# Designing a minibinder against a Treponema RloB domain-containing protein

The target is an RloB domain-containing protein from Treponema, and the sequence used here may be just one domain of it. The site spans a helical surface, neighboring strands and a loop, and it mixes charged side chains with hydrophobic ones.

Target sequence: MRERRNIKYFFAVEGETEILYFQHLKKLISAEETRIANPIIRAEKLSPSKFAKKLPLVYSCVITAVFDVEDNNTEYKARFENILKEMHAAGKSGKSIKYELGYSNIDFELWIILHKKNLFSSIGSKKQYLSYINNLFNTNFEGLKEYKEENNFSRILSQITLNDVKNAVKGAELIMKQRHAESTPLKSYGYEWFDKNPSLSIHIAVNKILCECGI

Starting binder sequence: MSLWSAIRRKHPSERPRYDAVLSAAESARRLSRSRRRSYSSSILRAIRYDDYDLARSLAADTELEALLRRRR

Predicted structure:
Amino acid sequence: MRERRNIKYFFAVEGETEILYFQHLKKLISAEETRIANPIIRAEKLSPSKFAKKLPLVYSCVITAVFDVEDNNTEYKARFENILKEMHAAGKSGKSIKYELGYSNIDFELWIILHKKNLFSSIGSKKQYLSYINNLFNTNFEGLKEYKEENNFSRILSQITLNDVKNAVKGAELIMKQRHAESTPLKSYGYEWFDKNPSLSIHIAVNKILCECGI
Amino acid sequence: MSLWSAIRRKHPSERPRYDAVLSAAESARRLSRSRRRSYSSSILRAIRYDDYDLARSLAADTELEALLRRRR
């Protein structure tokens, strides 16, 4: 039997909770005896363009940009569109680097909730996300700032199993099947997305890791 | 915190696993200050979370970049 190969995965993220999540995912997969590859996950709190500039000049890789839509008003749509524009422009920098979109609408907490519960109804506020999290993970956080503290978020992650990750992928796929049945996605700078919440694409990158590692 | 300090905090039996990281720090002397800080920041995070695979991959990247810059 050959030794398992290493596969590198790159994530440009907005915050520390995303970094901690991907470290947990790496640990879950690495503990699986049936895996056919070992993931090496590099998550950096940098914009996609800045992340690409930090890589060696000879690199060829895919960078997944993980960011939140936040809201459905004109200002936030313009913000999101500008992030996509930056990713598109950074992909033309002359390096062999491809940028993929791993968004969450409204926020990354949608993805965390999907590990324990399917969710189809729109979520009107970040306060509603916290309420779901407290219920599902048996916590009593008073705000998202408290939830995002490393020790507190690590308590959340400790309750997430590899089977929960697989279920989150399936739940995200069901959400996106519904969005696609309802309308045609927006297309901005070569990236497809939905401005209607809930919607997301982070699960595509997570599922790629699961599949390539034989999970 | 320095790479040496972060590694020193590990159990003595685990410290040799980071020899490649320390060797890469020597190679990093050929890099600009900005590049050295970028690599050391990422490596320190990997060490903090006991992610040897990531730390070694970052060390290899550091050595690769230093090699490419050997002939300035």

The binder has 72 residues and meets the target through its third and fourth helices and the loop between them. All structures and outcomes here are predictions from a structural model, plausible but not confirmed by experiment. Each design is made from, and compared with, the best one so far, called the reference. Substitutions are always in the binder.

## Design 1

What happens when the starting binder takes Ser57Asp + Leu67Arg, both in helix 4?

The design is far inferior by the score. In the reference, Ser57 hydrogen-bonds to target Lys8 and rests against target Ile40, while Leu67 has no consistent contact. With both replaced, the model cannot place the binder reliably. An aspartate beside a lysine looks chemically reasonable, but either substitution could be responsible for the loss.

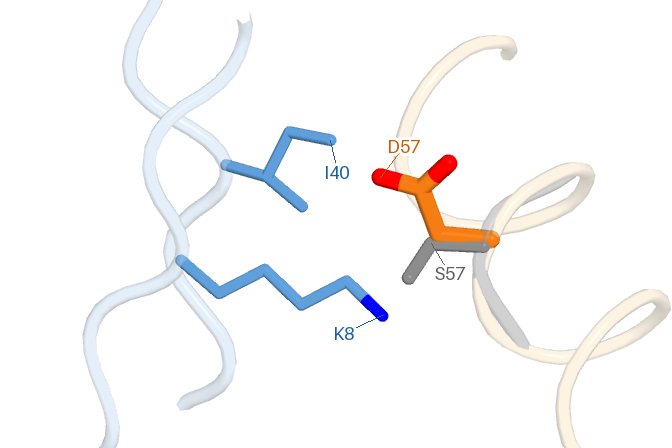
Ser57Asp laid onto the reference pose near target Lys8 and Ile40, with the old side chain in gray, the new one in orange and target residues in blue. In every panel, a dashed line is a polar contact in that particular model; only those that persist from model to model count as bonds in the text.

## Design 2

How does Arg35Ala + Tyr49His, in helix 3, compare?

The calculation strongly disfavors it. Arg35 hydrogen-bonds to the backbone of target Lys53 and Lys54 and lies against Lys54, and Tyr49 packs against target Leu20 and Gln23. The variant has no dependable bound arrangement. Alanine cannot reach as far as arginine, and histidine offers less hydrophobic surface than tyrosine, so either might contribute.

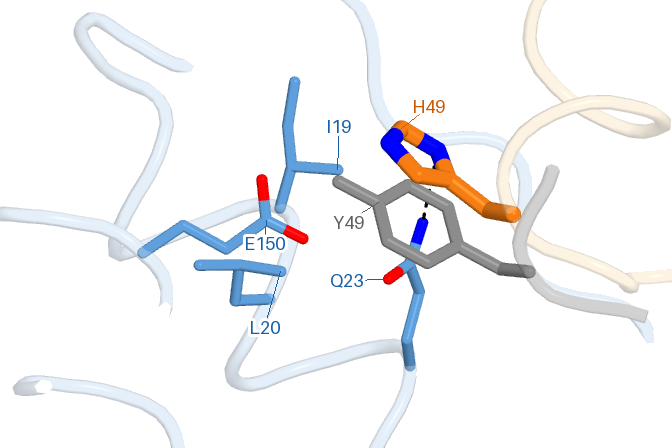
Tyr49His with target Ile19, Leu20, Gln23 and Glu150.

## Design 3

What is the effect of Ser34Ala + Asp61Ala?

This pair is also far inferior by the score. Ser34, in helix 3, makes no lasting contact. Asp61, in helix 4, forms salt bridges with target Lys8 and Arg42, hydrogen-bonds to Tyr59 and packs against Pro56 and Tyr59. After the substitutions, the binder's position is uncertain. Losing such a well-connected carboxylate is the likelier cause, although the pair does not isolate it.

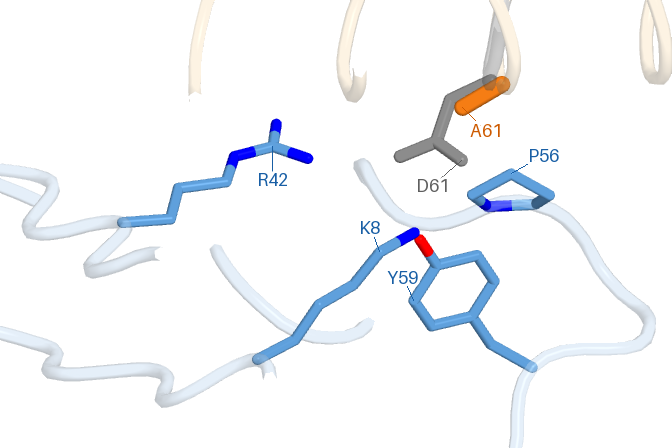
Asp61Ala laid onto the reference pose, with target Lys8, Arg42, Pro56 and Tyr59.

## Design 4

How does the binder fare with Arg35Gln?

It is favored by the calculation and becomes the reference. Gln35 gives up the arginine's contacts with target Lys53 and Lys54 and makes no stable ones of its own. One helical turn away, binder Tyr39 gains a hydrogen bond to the backbone of target Lys54. Removing a positive charge beside two lysines may help, or the shorter side chain may let Tyr39 settle. Since the arginine's contacts prove dispensable, suspicion in design 2 shifts toward Tyr49His, though alanine at 35 could differ from glutamine.

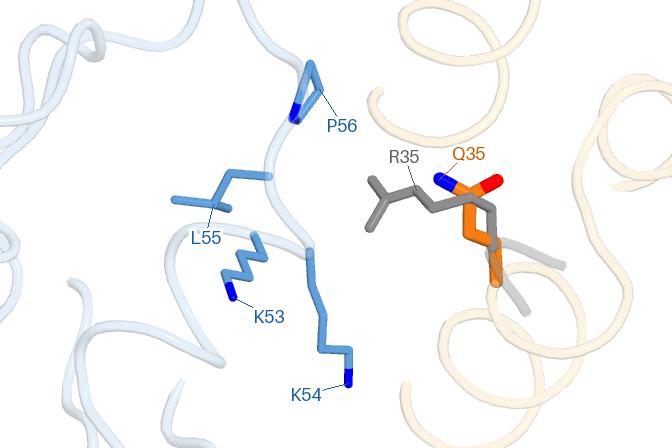
Arg35Gln with target Lys53, Lys54, Leu55 and Pro56.

## Design 5

What does Ser57Asp do by itself?

The result is far inferior by the score. The serine's contacts with target Lys8 and Ile40 are replaced by no trustworthy interface at all. In this background, the aspartate is enough to produce a loss like that of design 1. The contacts do not reveal why, but a nearby opposite charge evidently does not guarantee a gain.

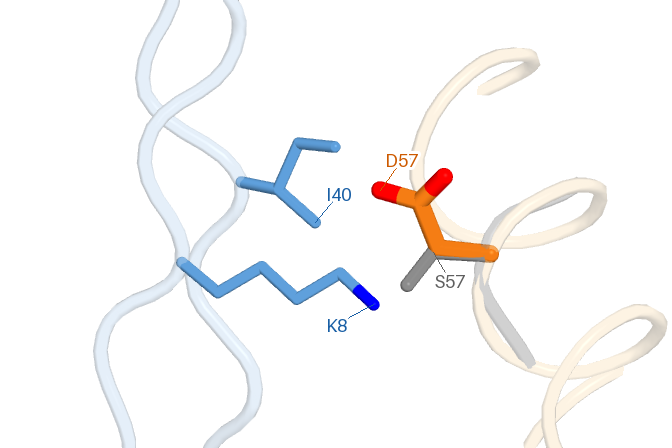
Ser57Asp laid onto the reference pose, with target Lys8 and Ile40.

## Design 6

What follows from Arg48Lys in helix 3?

This design is superior by the score, and Lys48 is carried forward with Gln35. Both arginine and lysine form a salt bridge with target Glu150, so the contacts do not explain the gain. Lysine's more compact charged tip may simply suit the geometry better.

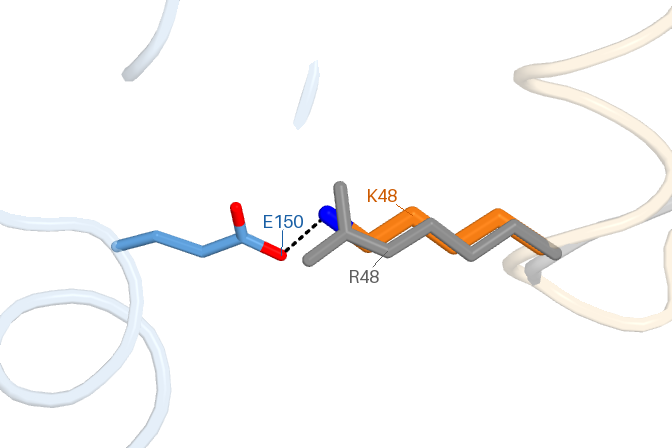
Arg48Lys with target Glu150.

## Design 7

How does Ser23Arg, in helix 2, affect the design?

The calculation rates it about level with the reference, which stays as it is. Neither serine nor arginine has a persistent target contact here. The position lies away from the interface, which probably explains why it accepts a much larger, charged side chain.

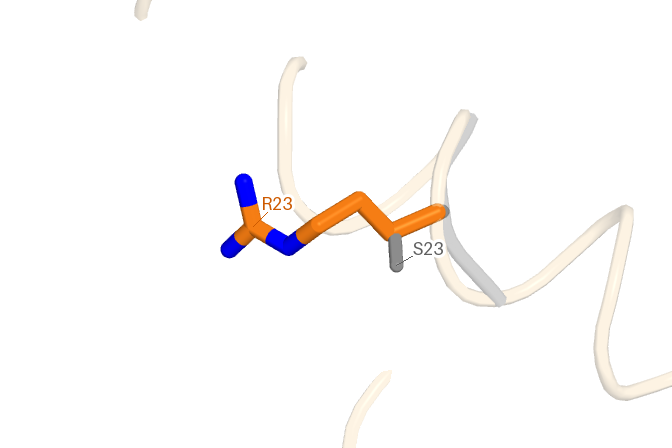
Ser23Arg, with no target residue close enough to be drawn.

## Design 8

What comes of Asp51Ser, in the loop between helices 3 and 4?

It is heavily disfavored by the calculation. Asp51 lies against target Lys26 and forms a salt bridge with it, whereas the serine variant cannot be placed with confidence. Binder Asp53 pairs with the same lysine in the starting design, yet keeping it is not enough. The charge at 51 seems important, and the aspartate may also help shape the loop.

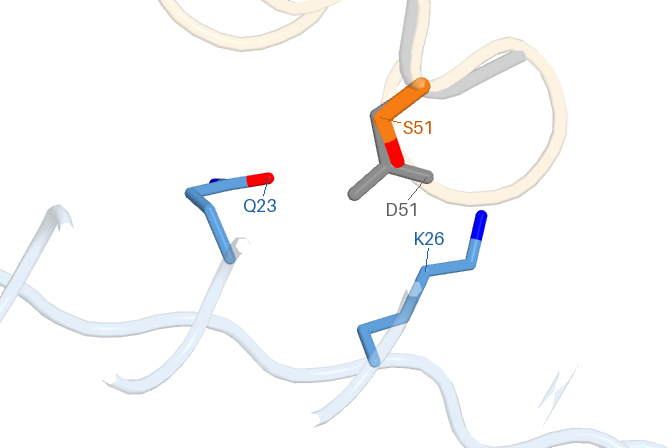
Asp51Ser laid onto the reference pose, with target Gln23 and Lys26.

## Design 9

How does Tyr39Leu, in helix 3, perform?

By the score, it is inferior by a wide margin. Tyr39 hydrogen-bonds to the backbone of target Lys54, while Leu39 only grazes target Arg42. Leucine keeps hydrophobic character but lacks the tyrosine's ring, reach and hydroxyl, any of which may matter.

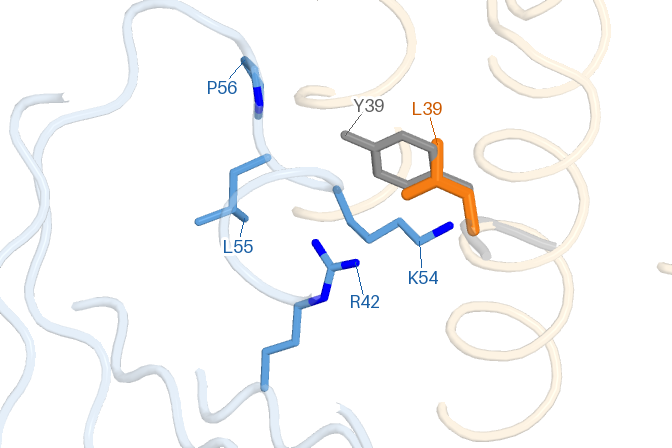
Tyr39Leu with target Arg42, Lys54, Leu55 and Pro56.

## Design 10

What is the outcome of Ser57Arg?

The calculation strongly disfavors it. Where serine fits against target Lys8 and Ile40, arginine leaves the model without a convincing complex. A long positive side chain could crowd the site and repel Lys8. Charge repulsion cannot explain the loss with aspartate, however, so this position may also be sensitive to the exact fit of the helix.

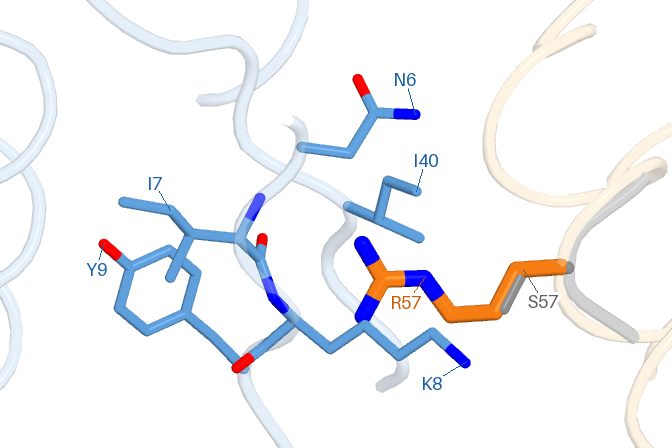
Ser57Arg laid onto the reference pose, with target Asn6, Ile7, Lys8, Tyr9 and Ile40.

## Design 11

Where does Tyr39Glu leave the design?

It is far inferior by the score. The reference has the tyrosine's hydrogen bond to the backbone of target Lys54, and the variant has no reliable placement. Although target Arg42 and Lys54 are nearby, a negative charge does not stand in for tyrosine. Together with the leucine result, this suggests that neither hydrophobicity nor polarity alone is sufficient.

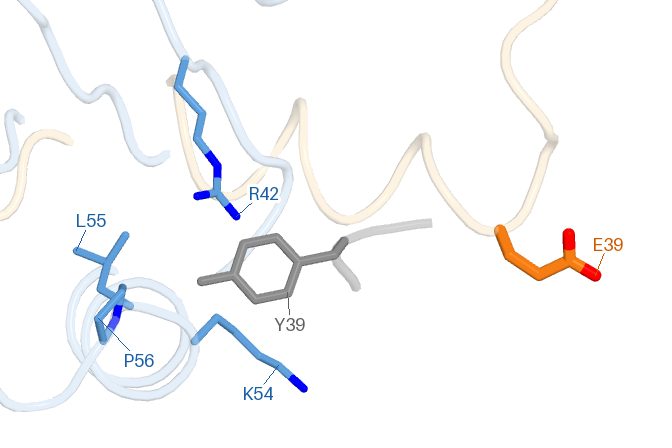
Tyr39Glu laid onto the reference pose, with target Arg42, Lys54, Leu55 and Pro56.

## Design 12

What does the calculation make of Lys48Leu?

It is sharply disfavored. Leucine cannot form the salt bridge that Lys48 makes with target Glu150, and the predicted complex becomes uncertain. Both arginine and lysine support the interface, so positive charge is probably what this position needs.

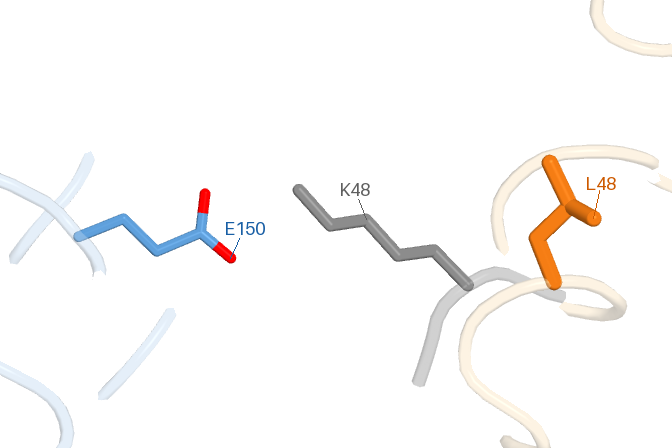
Lys48Leu laid onto the reference pose, with target Glu150.

## Design 13

What happens with Ser42Leu + Ser57Asp, one in helix 3 and one in helix 4?

The pair is superior by the score, and both substitutions join the reference. Binder Ser42 hydrogen-bonds to target Glu44, and its replacement, Leu42, packs against that residue instead. Asp57 trades the serine's hydrogen bond to target Lys8 for a salt bridge, and it packs against both Lys8 and Ile40.

Other contacts shift too. Binder Arg45 gives up a salt bridge with target Glu44, gaining one with Glu16 and a hydrogen bond to Gln23. Binder Ser38 stops packing against target Lys54, and Tyr39 loses its hydrogen bond to that residue's backbone.

Ser57Asp is strongly disfavored in designs 1 and 5, so its effect depends on context. Leu42 may reseat the helices in a way that accommodates the aspartate. Leu42 is not tested alone, however, and Lys48 is also new since design 5, so the gain belongs to the combination.

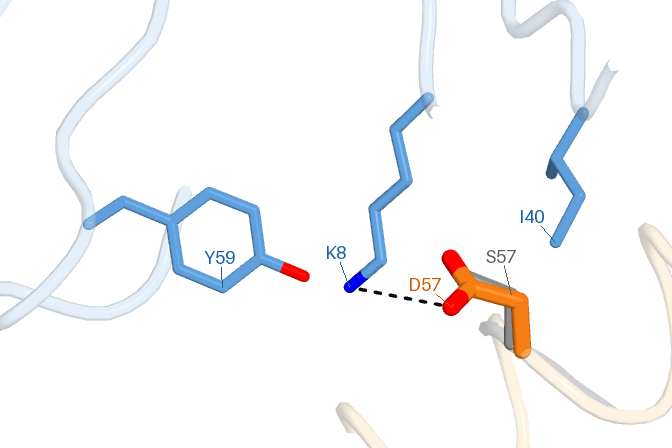
Ser57Asp with target Lys8, Ile40 and Tyr59.

## Design 14

How does Tyr39Arg fare in this background?

It is far inferior by the score. Tyr39 now only brushes target Lys54 and Pro56, yet with arginine the binder has no well-defined position. Repulsion from target Arg42 and Lys54 may contribute, but it would not account for leucine or glutamate. The backbone hydrogen bond cannot be the whole story either, since this reference lacks it. The ring may help shape the binder or its fit in a way that the contacts do not show.

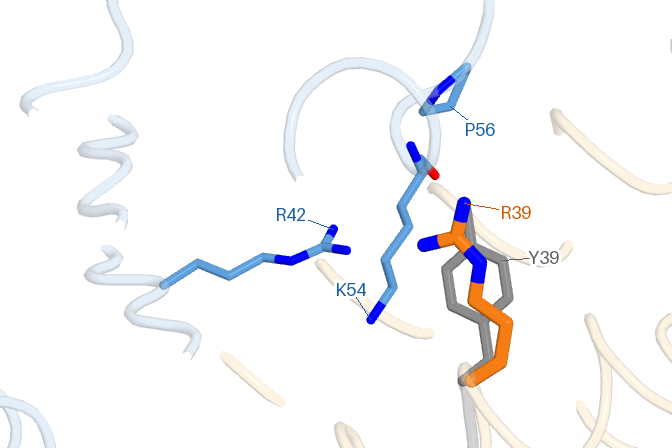
Tyr39Arg laid onto the reference pose, with target Arg42, Lys54 and Pro56.

## Design 15

What is the effect of Arg30Ser in helix 2?

The score is essentially unchanged, and the reference keeps Arg30. Neither side chain engages the target consistently. As at binder position 23, size and charge appear to matter little this far from the site.

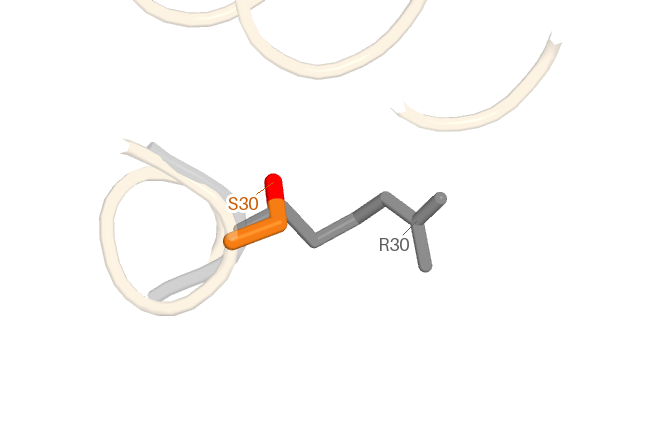
Arg30Ser, with no target residue near enough to be drawn.

## Design 16

How does Leu54Gly, in helix 4, compare with the reference?

The calculation disfavors it by a large margin. Binder Leu54 packs against target Ile40, which glycine scarcely reaches. Binder Asp61 gains a salt bridge with target Lys8, while Arg45 loses its hydrogen bond to target Gln23. The added salt bridge does not make up the difference, probably because glycine both removes hydrophobic packing and tends to destabilize a helix.

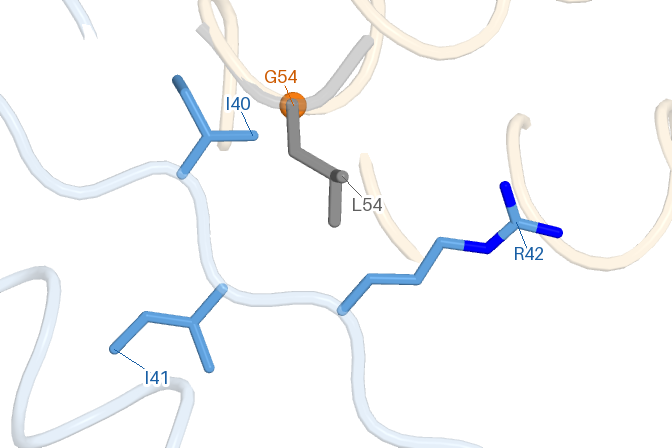
Leu54Gly with target Ile40, Ile41 and Arg42.

## The resulting binder

The best overall is design 13, which carries Arg35Gln + Ser42Leu + Arg48Lys + Ser57Asp. It is far superior to the starting binder by the score, and its interface is predicted with confidence.

Final binder sequence: MSLWSAIRRKHPSERPRYDAVLSAAESARRLSRSQRRSYSSLILRAIKYDDYDLARDLAADTELEALLRRRR

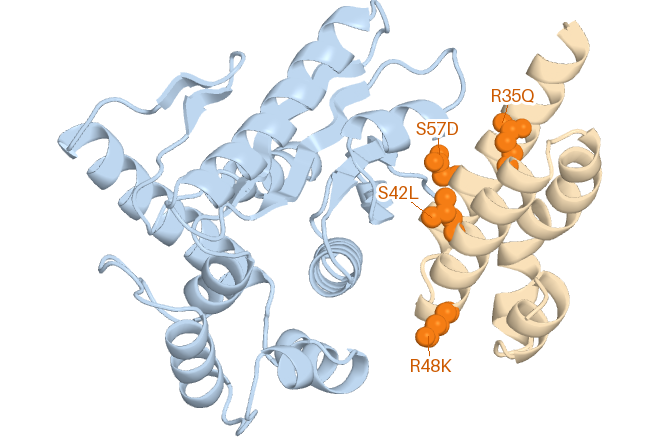
The whole final complex, with the target in pale blue, the binder in pale orange and the side chains that differ from the start as orange spheres.

## What this target wants from a binder

The predictions favor matched charges around hydrophobic packing. The clearest single-substitution evidence supports a positive residue at binder position 48 for target Glu150, preferably lysine, along with aspartate at 51 for target Lys26 and leucine at 54 for target Ile40. Tyrosine is favored at 39 over all three alternatives tried, despite its slight contact in the final model.

Binder Asp61, which meets target Arg42, Pro56 and Tyr59, also looks worth keeping. So does Tyr49, which meets target Leu20, Gln23 and Glu150. Both, however, are tested only in paired substitutions. Other contacts are modelled but untested: binder Arg45 with target Glu16, Ile19 and Gln23, Asp53 with Lys26 and Ile40, Leu58 with Arg42, Ser38 with Lys54, and Leu64 and Glu65 with Pro56.

Near the target's Lys53 and Lys54, the calculation prefers neutral glutamine to arginine at binder position 35. It favors Asp57 opposite target Lys8 only in the design that also has Leu42 and Lys48, so these are best kept together. Binder positions 23 and 30 tolerate the substitutions tried. The predictions argue against removing the charge at 48 or 51, stripping the side chain from 54, placing arginine at 57, or replacing Tyr39 with leucine, glutamate or arginine.